Target, phosphopantetheine adenylyltransferase from Micromonosporaceae: MTVTSDRGAAPVHGSLAVYPGTFDPFTPGHRDLVARARVVFDRIIVLLAVNADKRPTAEATTRAVLVRDAMPAAWGNVEVDTWTGLTTAYCLRRGATVIVRGVRTAVDLHYEYQLAAMNEKLGIQTVWLPARPQLAATSSTVARAYRSAQSARPSLNADD

Starting design, a 72-residue minibinder: MSDEEAVEALVEALANGDENVEEIASQLTPELKQMAIERRYEGFDPEDEDESREQFLEFIEEVRREILGEEQ

The predicted pose of the binder on its target:
Amino acid sequence: MTVTSDRGAAPVHGSLAVYPGTFDPFTPGHRDLVARARVVFDRIIVLLAVNADKRPTAEATTRAVLVRDAMPAAWGNVEVDTWTGLTTAYCLRRGATVIVRGVRTAVDLHYEYQLAAMNEKLGIQTVWLPARPQLAATSSTVARAYRSAQSARPSLNADD
Amino acid sequence: MSDEEAVEALVEALANGDENVEEIASQLTPELKQMAIERRYEGFDPEDEDESREQFLEFIEEVRREILGEEQ
């Protein structure tokens, strides 16, 4: 006789993921990655990395609103938040056990492997999804958003 | 120097490929070094100058080993 595995239903570790980045700007490629991640995880936090500067709260709040507005309101399992520390510290604070990252190239993955290994020490797993670099280059709106003089290879961040 | 100032000094040194990265990093905890890595990586383009790229990867590997306890 066995009790169902449902005693641990809604496990803390399996349903909340964090997608960190500067998102300045939040691009169609970033939105596409969230679109794919939100069908894999029960909840996604798009986490805006904010450097400590003289006015981080007001500027970060404005950026967070812009990022949320760039995604459909119907995406009820997507949240936007801001953070100034390590991404893993945020994950521990919120009970997230997974970080989602976008990867464009094998070179990116080489660096991403090292970062993931450090985060695993704290119990935070990494999931990589393929980024779609072609979304970065197709319109004047997209070109302005990147401000990268049409760099075709942003290293997860097209702007300085 | 505050923790934030120390992290930013390390981020700048990594971005420039400076010889003094090890000196700056010696003053930081592993967690602050990891924070600097996260910040540098967000602006990082591997198609840029190879010198900065190689130094950065070596630094990441060193910090990874330190955090994992592989090099005491």
């Amino acid at each position: 006789m066995t009790v169902t595995s449902d005693r641990g239903a809604a496990p803390v570790h399996g349903s909340l993921a964090v997608y960190p980045g500067t998102f300045d700007p939040f691009t169609p490629g970033h939105r596409d990655l969230v679109a794919r991640a939100r069908v894999v995880f029960d909840r996604i936090i798009v986490l805006l990395a904010v450097n400590a500067d003289k006015r981080p709260t007001a500027e970060a709040t404005t950026r967070a609103v812009l990022v949320r507005d760039a995604m459909p309101a119907a995406w009820g399992n997507v949240e936007v938040d801001t953070w100034t520390g390590l991404t893993t510290a945020y994950c521990l604070r919120r009970g997230a056990t997974v970080i989602v990252r976008g990867v464009r190239t094998a070179v990116d993955l080489h660096y991403e492997y090292q970062l993931a290994a450090m985060n695993e020490k704290l119990g935070i797993q990494t999931v990589w999804l393929p980024a779609r670099p072609q979304l970065a280059a197709t319109s004047s709106t997209v070109a302005r958003a990147y401000r990268s003089a049409q760099s075709a290879r942003p290293s997860l961040n097209a702007d300085d | 120097m505050s923790d934030e100032e120390a992290v930013e000094a390390l981020v700048e040194a990594l971005a420039n490929g400076d010889e003094n990265v090890e000196e700056i990093a010696s003053q930081l905890t592993p967690e602050l070094k990891q924070m600097a890595i996260e910040r540098r990586y967000e602006g990082f383009d591997p198609e840029d100058e190879d010198e900065s790229r190689e130094q950065f990867l070596e630094f990441i590997e060193e910090v990874r080993r330190e955090i994992l306890g592989e090099e005491q």

The binder rests its third and fourth helices against the target. The third lies along the target loop Thr84 to Leu86 and reaches Thr87, Gly21, Thr22 and Arg101. The fourth follows a target helix bearing Tyr111, Gln114, Met118 and Lys121. Every structure and effect described here is computed by prediction, not measured. Each trial makes one mutation in the incumbent, the best binder so far, and is compared with it.

Problem 1. Binder Ile37, in the third helix, only grazes the target's Leu115 and Met118. What does I37K do?

Solution. The variant is predicted to bind far worse, and the starting design stays. No reliable bound arrangement emerges. Lysine probably puts a charge in a greasy spot, which could disturb the interface or the binder's own packing.

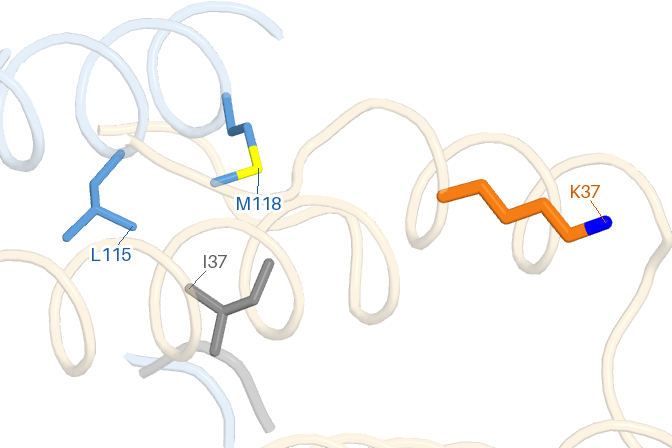
I37K overlaid on the earlier design's pose near target Leu115 and Met118, with the old side chain gray, the new one orange and target residues blue. Dashes in these pictures mark polar contacts in a single prediction; some don't hold up in repeat predictions, and the text doesn't count them.

Problem 2. Binder Glu38, in the third helix, packs against target Leu86 and hydrogen-bonds to Thr87, including its backbone. How does E38R fare?

Solution. It comes out far behind in the prediction and is dropped. Its placement is too uncertain to give new contacts. Arginine cannot accept hydrogen bonds as a carboxylate does, and its positive charge may be unwelcome near target Arg101.

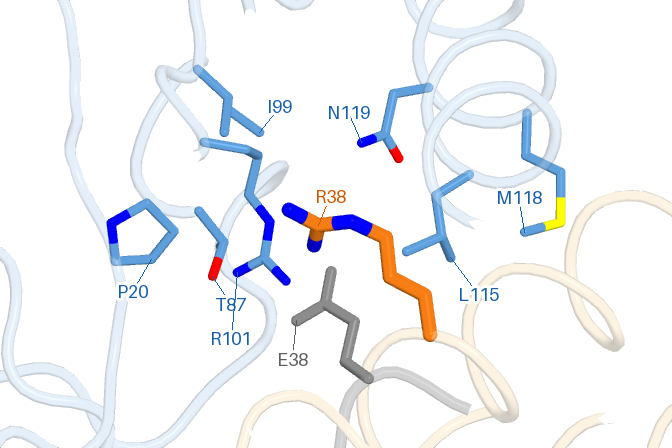
E38R with surrounding target residues, including Thr87, Arg101, Leu115 and Asn119.

Problem 3. Binder Val63, in the fourth helix, touches target Met118. What follows from V63Y?

Solution. Predicted binding is much worse, so valine stays. The model cannot dock this variant with confidence. A tyrosine ring may be too bulky for the space that valine fills.

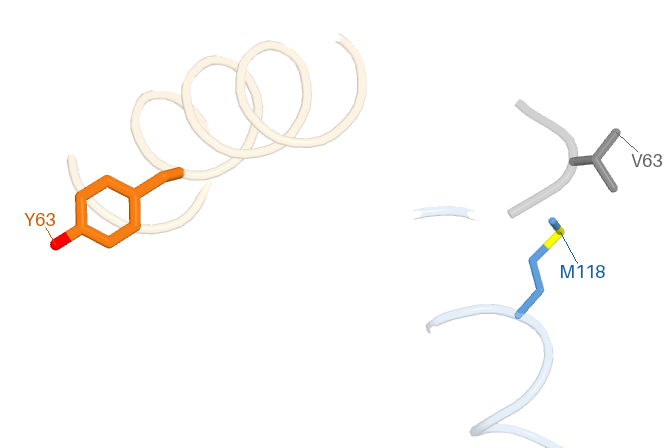
V63Y superimposed on the earlier design's pose beside target Met118.

Problem 4. Binder Met35, in the third helix, lies against target Gly85 and Leu86. What is the effect of M35L?

Solution. The variant comes out ahead in the prediction and becomes the incumbent. Leucine keeps the same partners, while binder Arg39 gains contact with target Asn51 and binder Val63 leaves target Met118. The contacts do not settle the reason, but a less flexible hydrophobic side chain may sit more snugly on this loop.

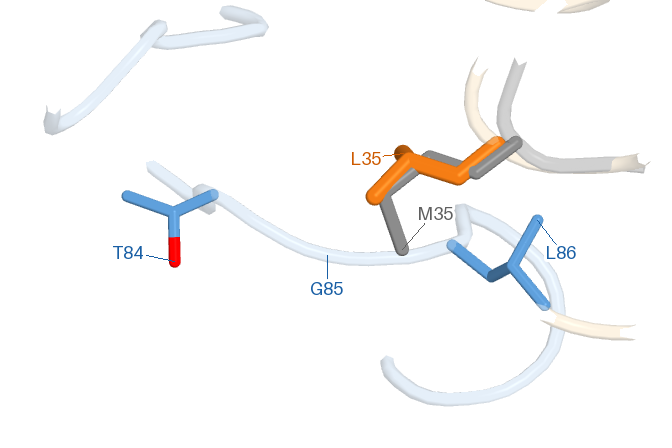
M35L beside target Thr84, Gly85 and Leu86.

Problem 5. Binder Gln34, in the third helix, contacts target Leu86 and Met118 and hydrogen-bonds to Asn119. How does Q34F compare?

Solution. It is predicted to bind better, and the incumbent now carries M35L+Q34F. The ring gives up the hydrogen bond but packs against target Leu86, Met118, Asn119 and Leu122. Binder Ile67 also reaches target Leu122 and binder Leu68 reaches Met118, while binder Arg64 leaves target Ala117. Covering this largely nonpolar patch appears to be worth more than the hydrogen bond.

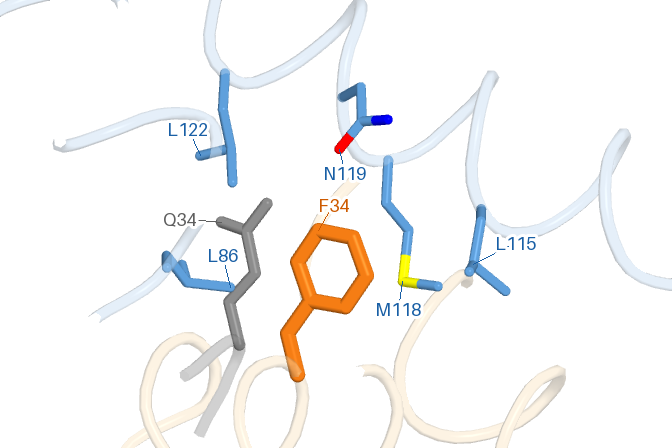
Q34F among target Leu86, Leu115, Met118, Asn119 and Leu122.

Problem 6. Binder Glu8, in the first helix, rests on target Asn51. What happens with E8Q?

Solution. The prediction is essentially unchanged, and the incumbent stays. Glutamine hydrogen-bonds to target Asn51, while the incumbent's salt bridge between binder Asp48 and target Arg144 disappears. These changes may cancel, or both may matter little.

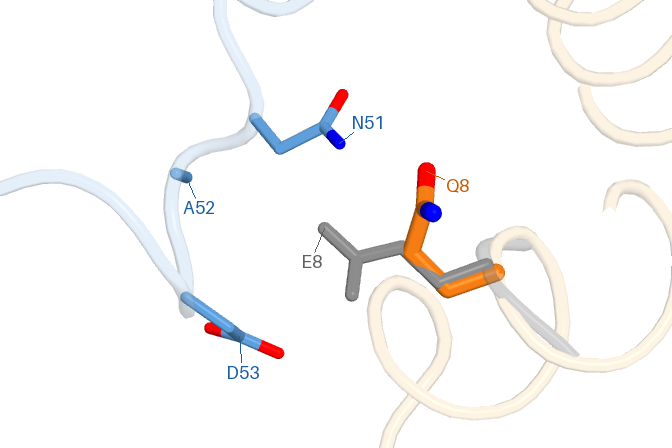
E8Q near target Asn51, Ala52 and Asp53.

Problem 7. Binder Glu71, in the C-terminal tail, has no steady target contact. What does E71S do?

Solution. The two designs come out level in the prediction, so Glu71 stays. Serine finds no partner either, as expected for a tail away from the site. The salt bridge from binder Asp48 is again absent, which suggests it is dispensable.

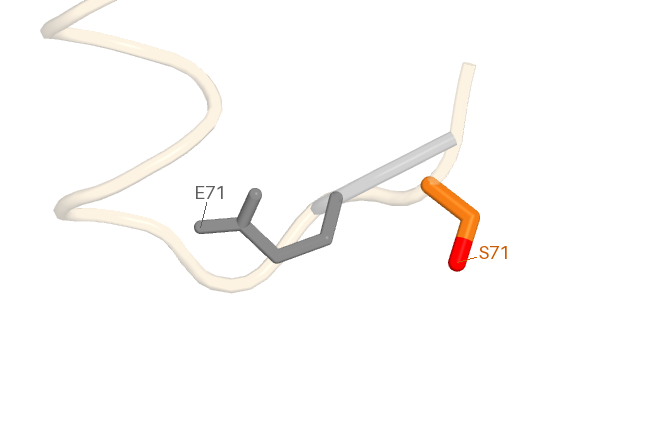
E71S, with no target residue close enough to be drawn.

Problem 8. Binder Phe44, in the loop between the third and fourth helices, packs against target Tyr111. How does F44L fare?

Solution. Predicted binding stays about the same, and the mutation is not kept. Leucine still touches target Tyr111, which gains binder Phe56 as a neighbor and loses binder Pro46. Nonpolar contact seems to suffice here without an aromatic ring.

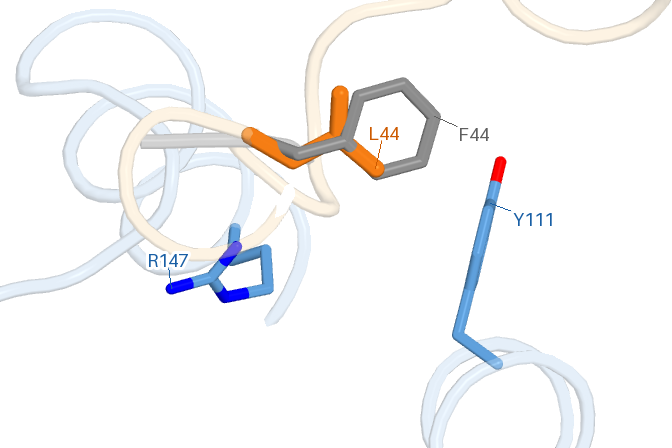
F44L with target Tyr111 and Arg147.

Problem 9. Binder Leu35, in the third helix, covers target Gly85 and Leu86. What follows from L35R?

Solution. The variant falls far behind in the prediction, and leucine remains. No trustworthy complex is modelled. Since methionine works here and leucine does better, the loop probably needs a hydrophobic partner and cannot accommodate a long, charged one.

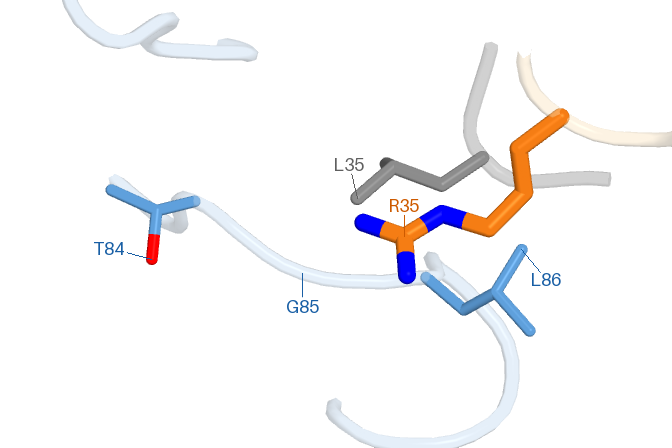
L35R overlaid on the earlier design's pose beside target Thr84, Gly85 and Leu86.

Problem 10. Binder Glu49, in the loop before the fourth helix, makes no lasting target contact. What is the effect of E49Q?

Solution. The prediction shows no real difference, and the incumbent holds. Glutamine also lacks a partner, so the charge here seems unimportant. Elsewhere, binder Glu4 meets target Ala52, binder Phe34 leaves target Asn119, and binder Asp48 loses its salt bridge.

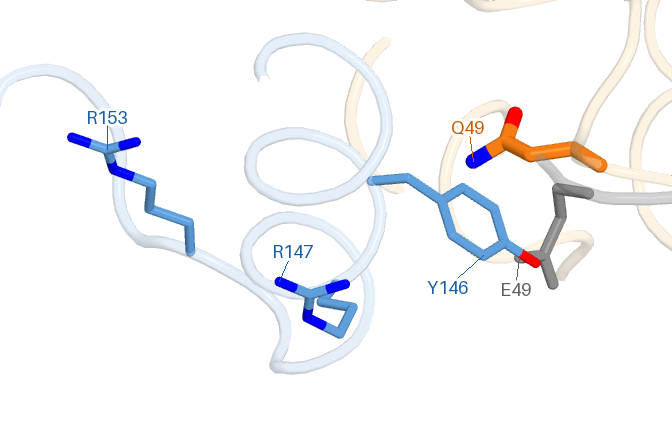
E49Q with target Tyr146, Arg147 and Arg153.

Problem 11. Binder Glu47, in the same loop, just brushes target Ser140. How does E47D compare?

Solution. It ties with the incumbent in the prediction and is set aside. The shorter aspartate has no steady target contact, so the original touch probably contributed little.

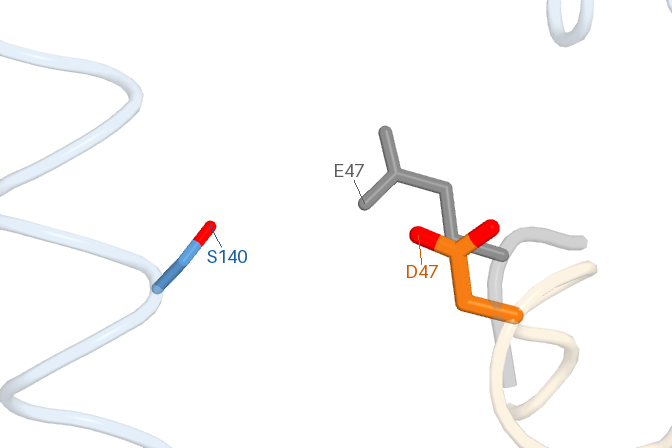
E47D near target Ser140.

Problem 12. Binder Phe44 sits in its loop against target Tyr111. What happens with F44W?

Solution. The variant is predicted to bind about equally well, and phenylalanine stays. Tryptophan keeps the contact with target Tyr111, while binder Pro46 leaves target Val107 and binder Asp48 parts from target Arg144. With leucine, phenylalanine and tryptophan performing alike, this position appears tolerant of different hydrophobic sizes.

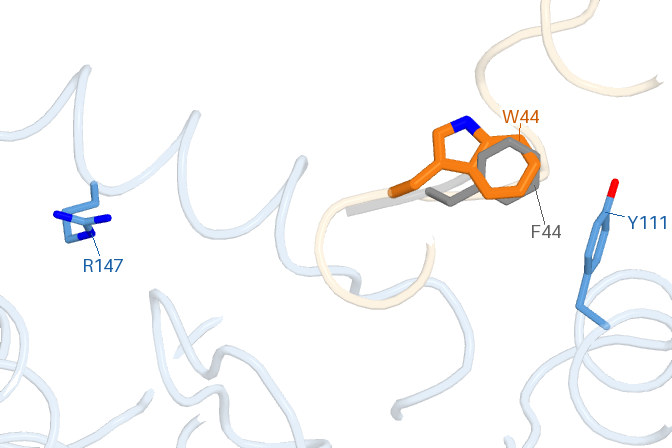
F44W with target Tyr111 and Arg147.

Problem 13. Binder Glu51, early in the fourth helix, has no consistent target partner. What does E51V do?

Solution. Predicted binding hardly moves, and the incumbent is retained. Valine makes no steady contact either. A hydrophobic side chain presumably adds nothing without a target surface to cover.

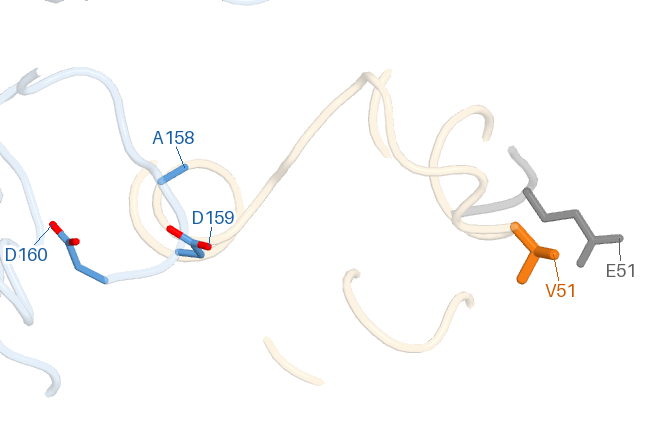
E51V with target Ala158, Asp159 and Asp160.

Problem 14. Binder Arg64, in the fourth helix, hydrogen-bonds to target Gln114 and packs against both Gln114 and Met118. How does R64H fare?

Solution. It comes out behind in the prediction, so arginine stays. Histidine keeps the packing but not the hydrogen bond. Binder Arg39 also loses target Asn51, and binder Ile60 loses target Tyr111. Arginine's length probably lets it lie along the target helix and still bond to Gln114, which the shorter ring fails to do.

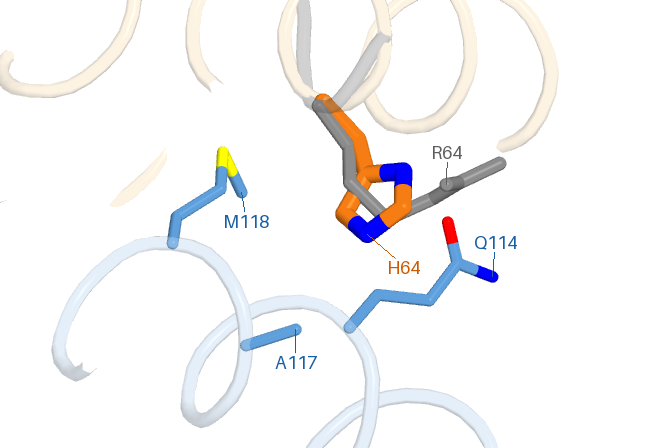
R64H beside target Gln114, Ala117 and Met118.

Problem 15. Binder Glu42, at the end of the third helix, contacts target Gly21 and Thr22 and forms a salt bridge with Arg101. What follows from E42R?

Solution. The prediction rates the two about even, and Glu42 remains. Arginine gives up the salt bridge, but packs against target Thr22 and Ala49 and hydrogen-bonds to Thr87. Binder Glu31 leaves target Leu86, and the salt bridge from binder Asp48 goes too. The new contacts may compensate, making the charge reversal tolerable.

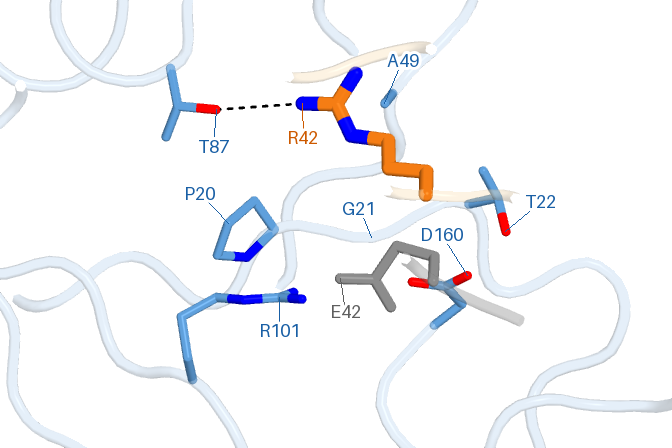
E42R among target residues including Gly21, Thr22, Ala49, Thr87 and Arg101.

Problem 16. Binder Glu4, in the first helix, makes only glancing contact with target Ala52. What is the effect of E4Q?

Solution. The variant is predicted to bind neither better nor worse, and it is not adopted. Glutamine rests against target Asp53, and binder Asp48 again loses its salt bridge. This edge of the interface seems to contribute little.

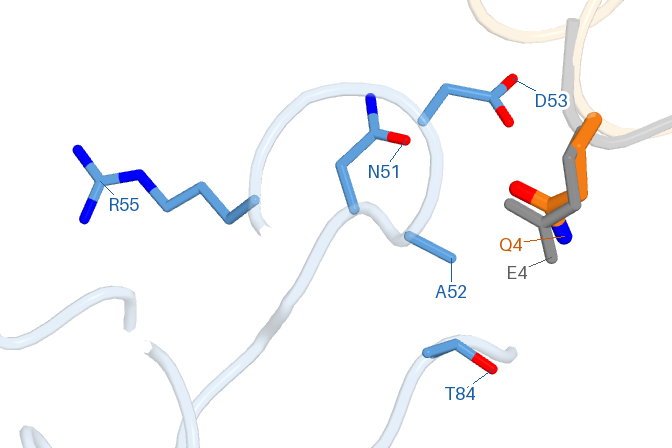
E4Q near target Asn51, Ala52, Asp53, Arg55 and Thr84.

Problem 17. Binder Glu31, in the third helix, lies against target Leu86. How does E31Q compare?

Solution. It is predicted to bind far worse, and the incumbent stays. The variant has no confidently modelled position on the target. The contacts do not explain so large an effect from removing a charge, especially as the touch on target Leu86 vanished without an overall penalty in the E42R trial.

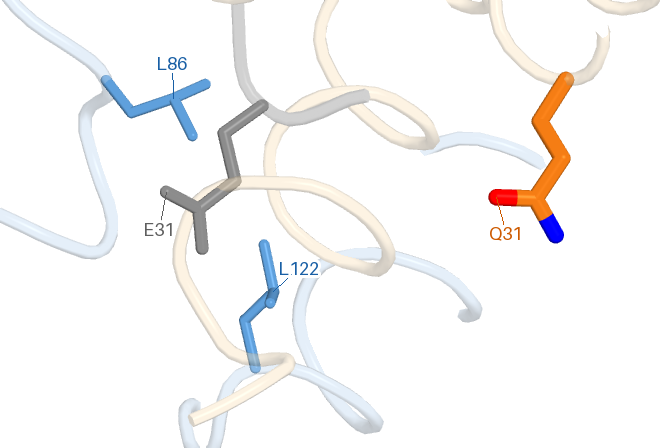
E31Q superimposed on the earlier design's pose near target Leu86 and Leu122.

The best design carries M35L+Q34F. It is predicted to bind far better than the starting design, and its interface is modelled with confidence.

Final sequence: MSDEEAVEALVEALANGDENVEEIASQLTPELKFLAIERRYEGFDPEDEDESREQFLEFIEEVRREILGEEQ

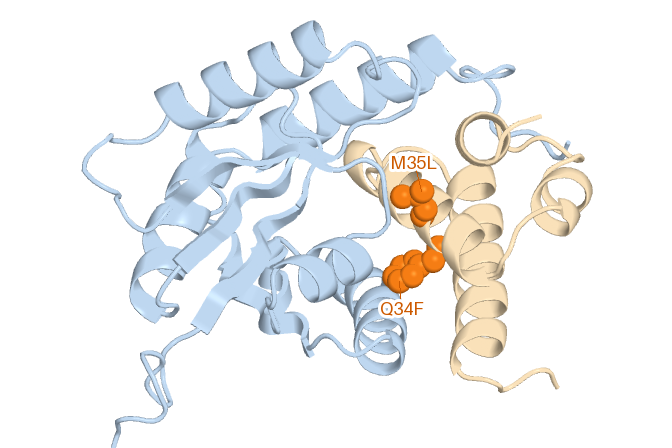
The whole final complex, with the target pale blue, the binder pale orange and the side chains that differ from the start as orange spheres.

For this target, the predictions favor hydrophobic cover over Gly85, Leu86, Met118 and Leu122, supplied by phenylalanine at binder position 34 and leucine at 35. They also favor particular polar partners: binder Glu38 for target Thr87, binder Arg64 for target Gln114 and, for unclear reasons, glutamate at binder position 31. Binder Tyr41, Leu57, Ile60, Ile67 and Leu68 line the target helix in the model, though no trial tests them.

The predictions allow more freedom elsewhere. Binder position 44 takes leucine, phenylalanine or tryptophan against target Tyr111, position 42 takes glutamate or arginine, and the mutations tried at 4, 8, 47, 49, 51 and 71 make little difference. What they disfavor is a positive charge at binder positions 35, 37 or 38, a bulky ring at 63, histidine in place of Arg64, and glutamine in place of Glu31.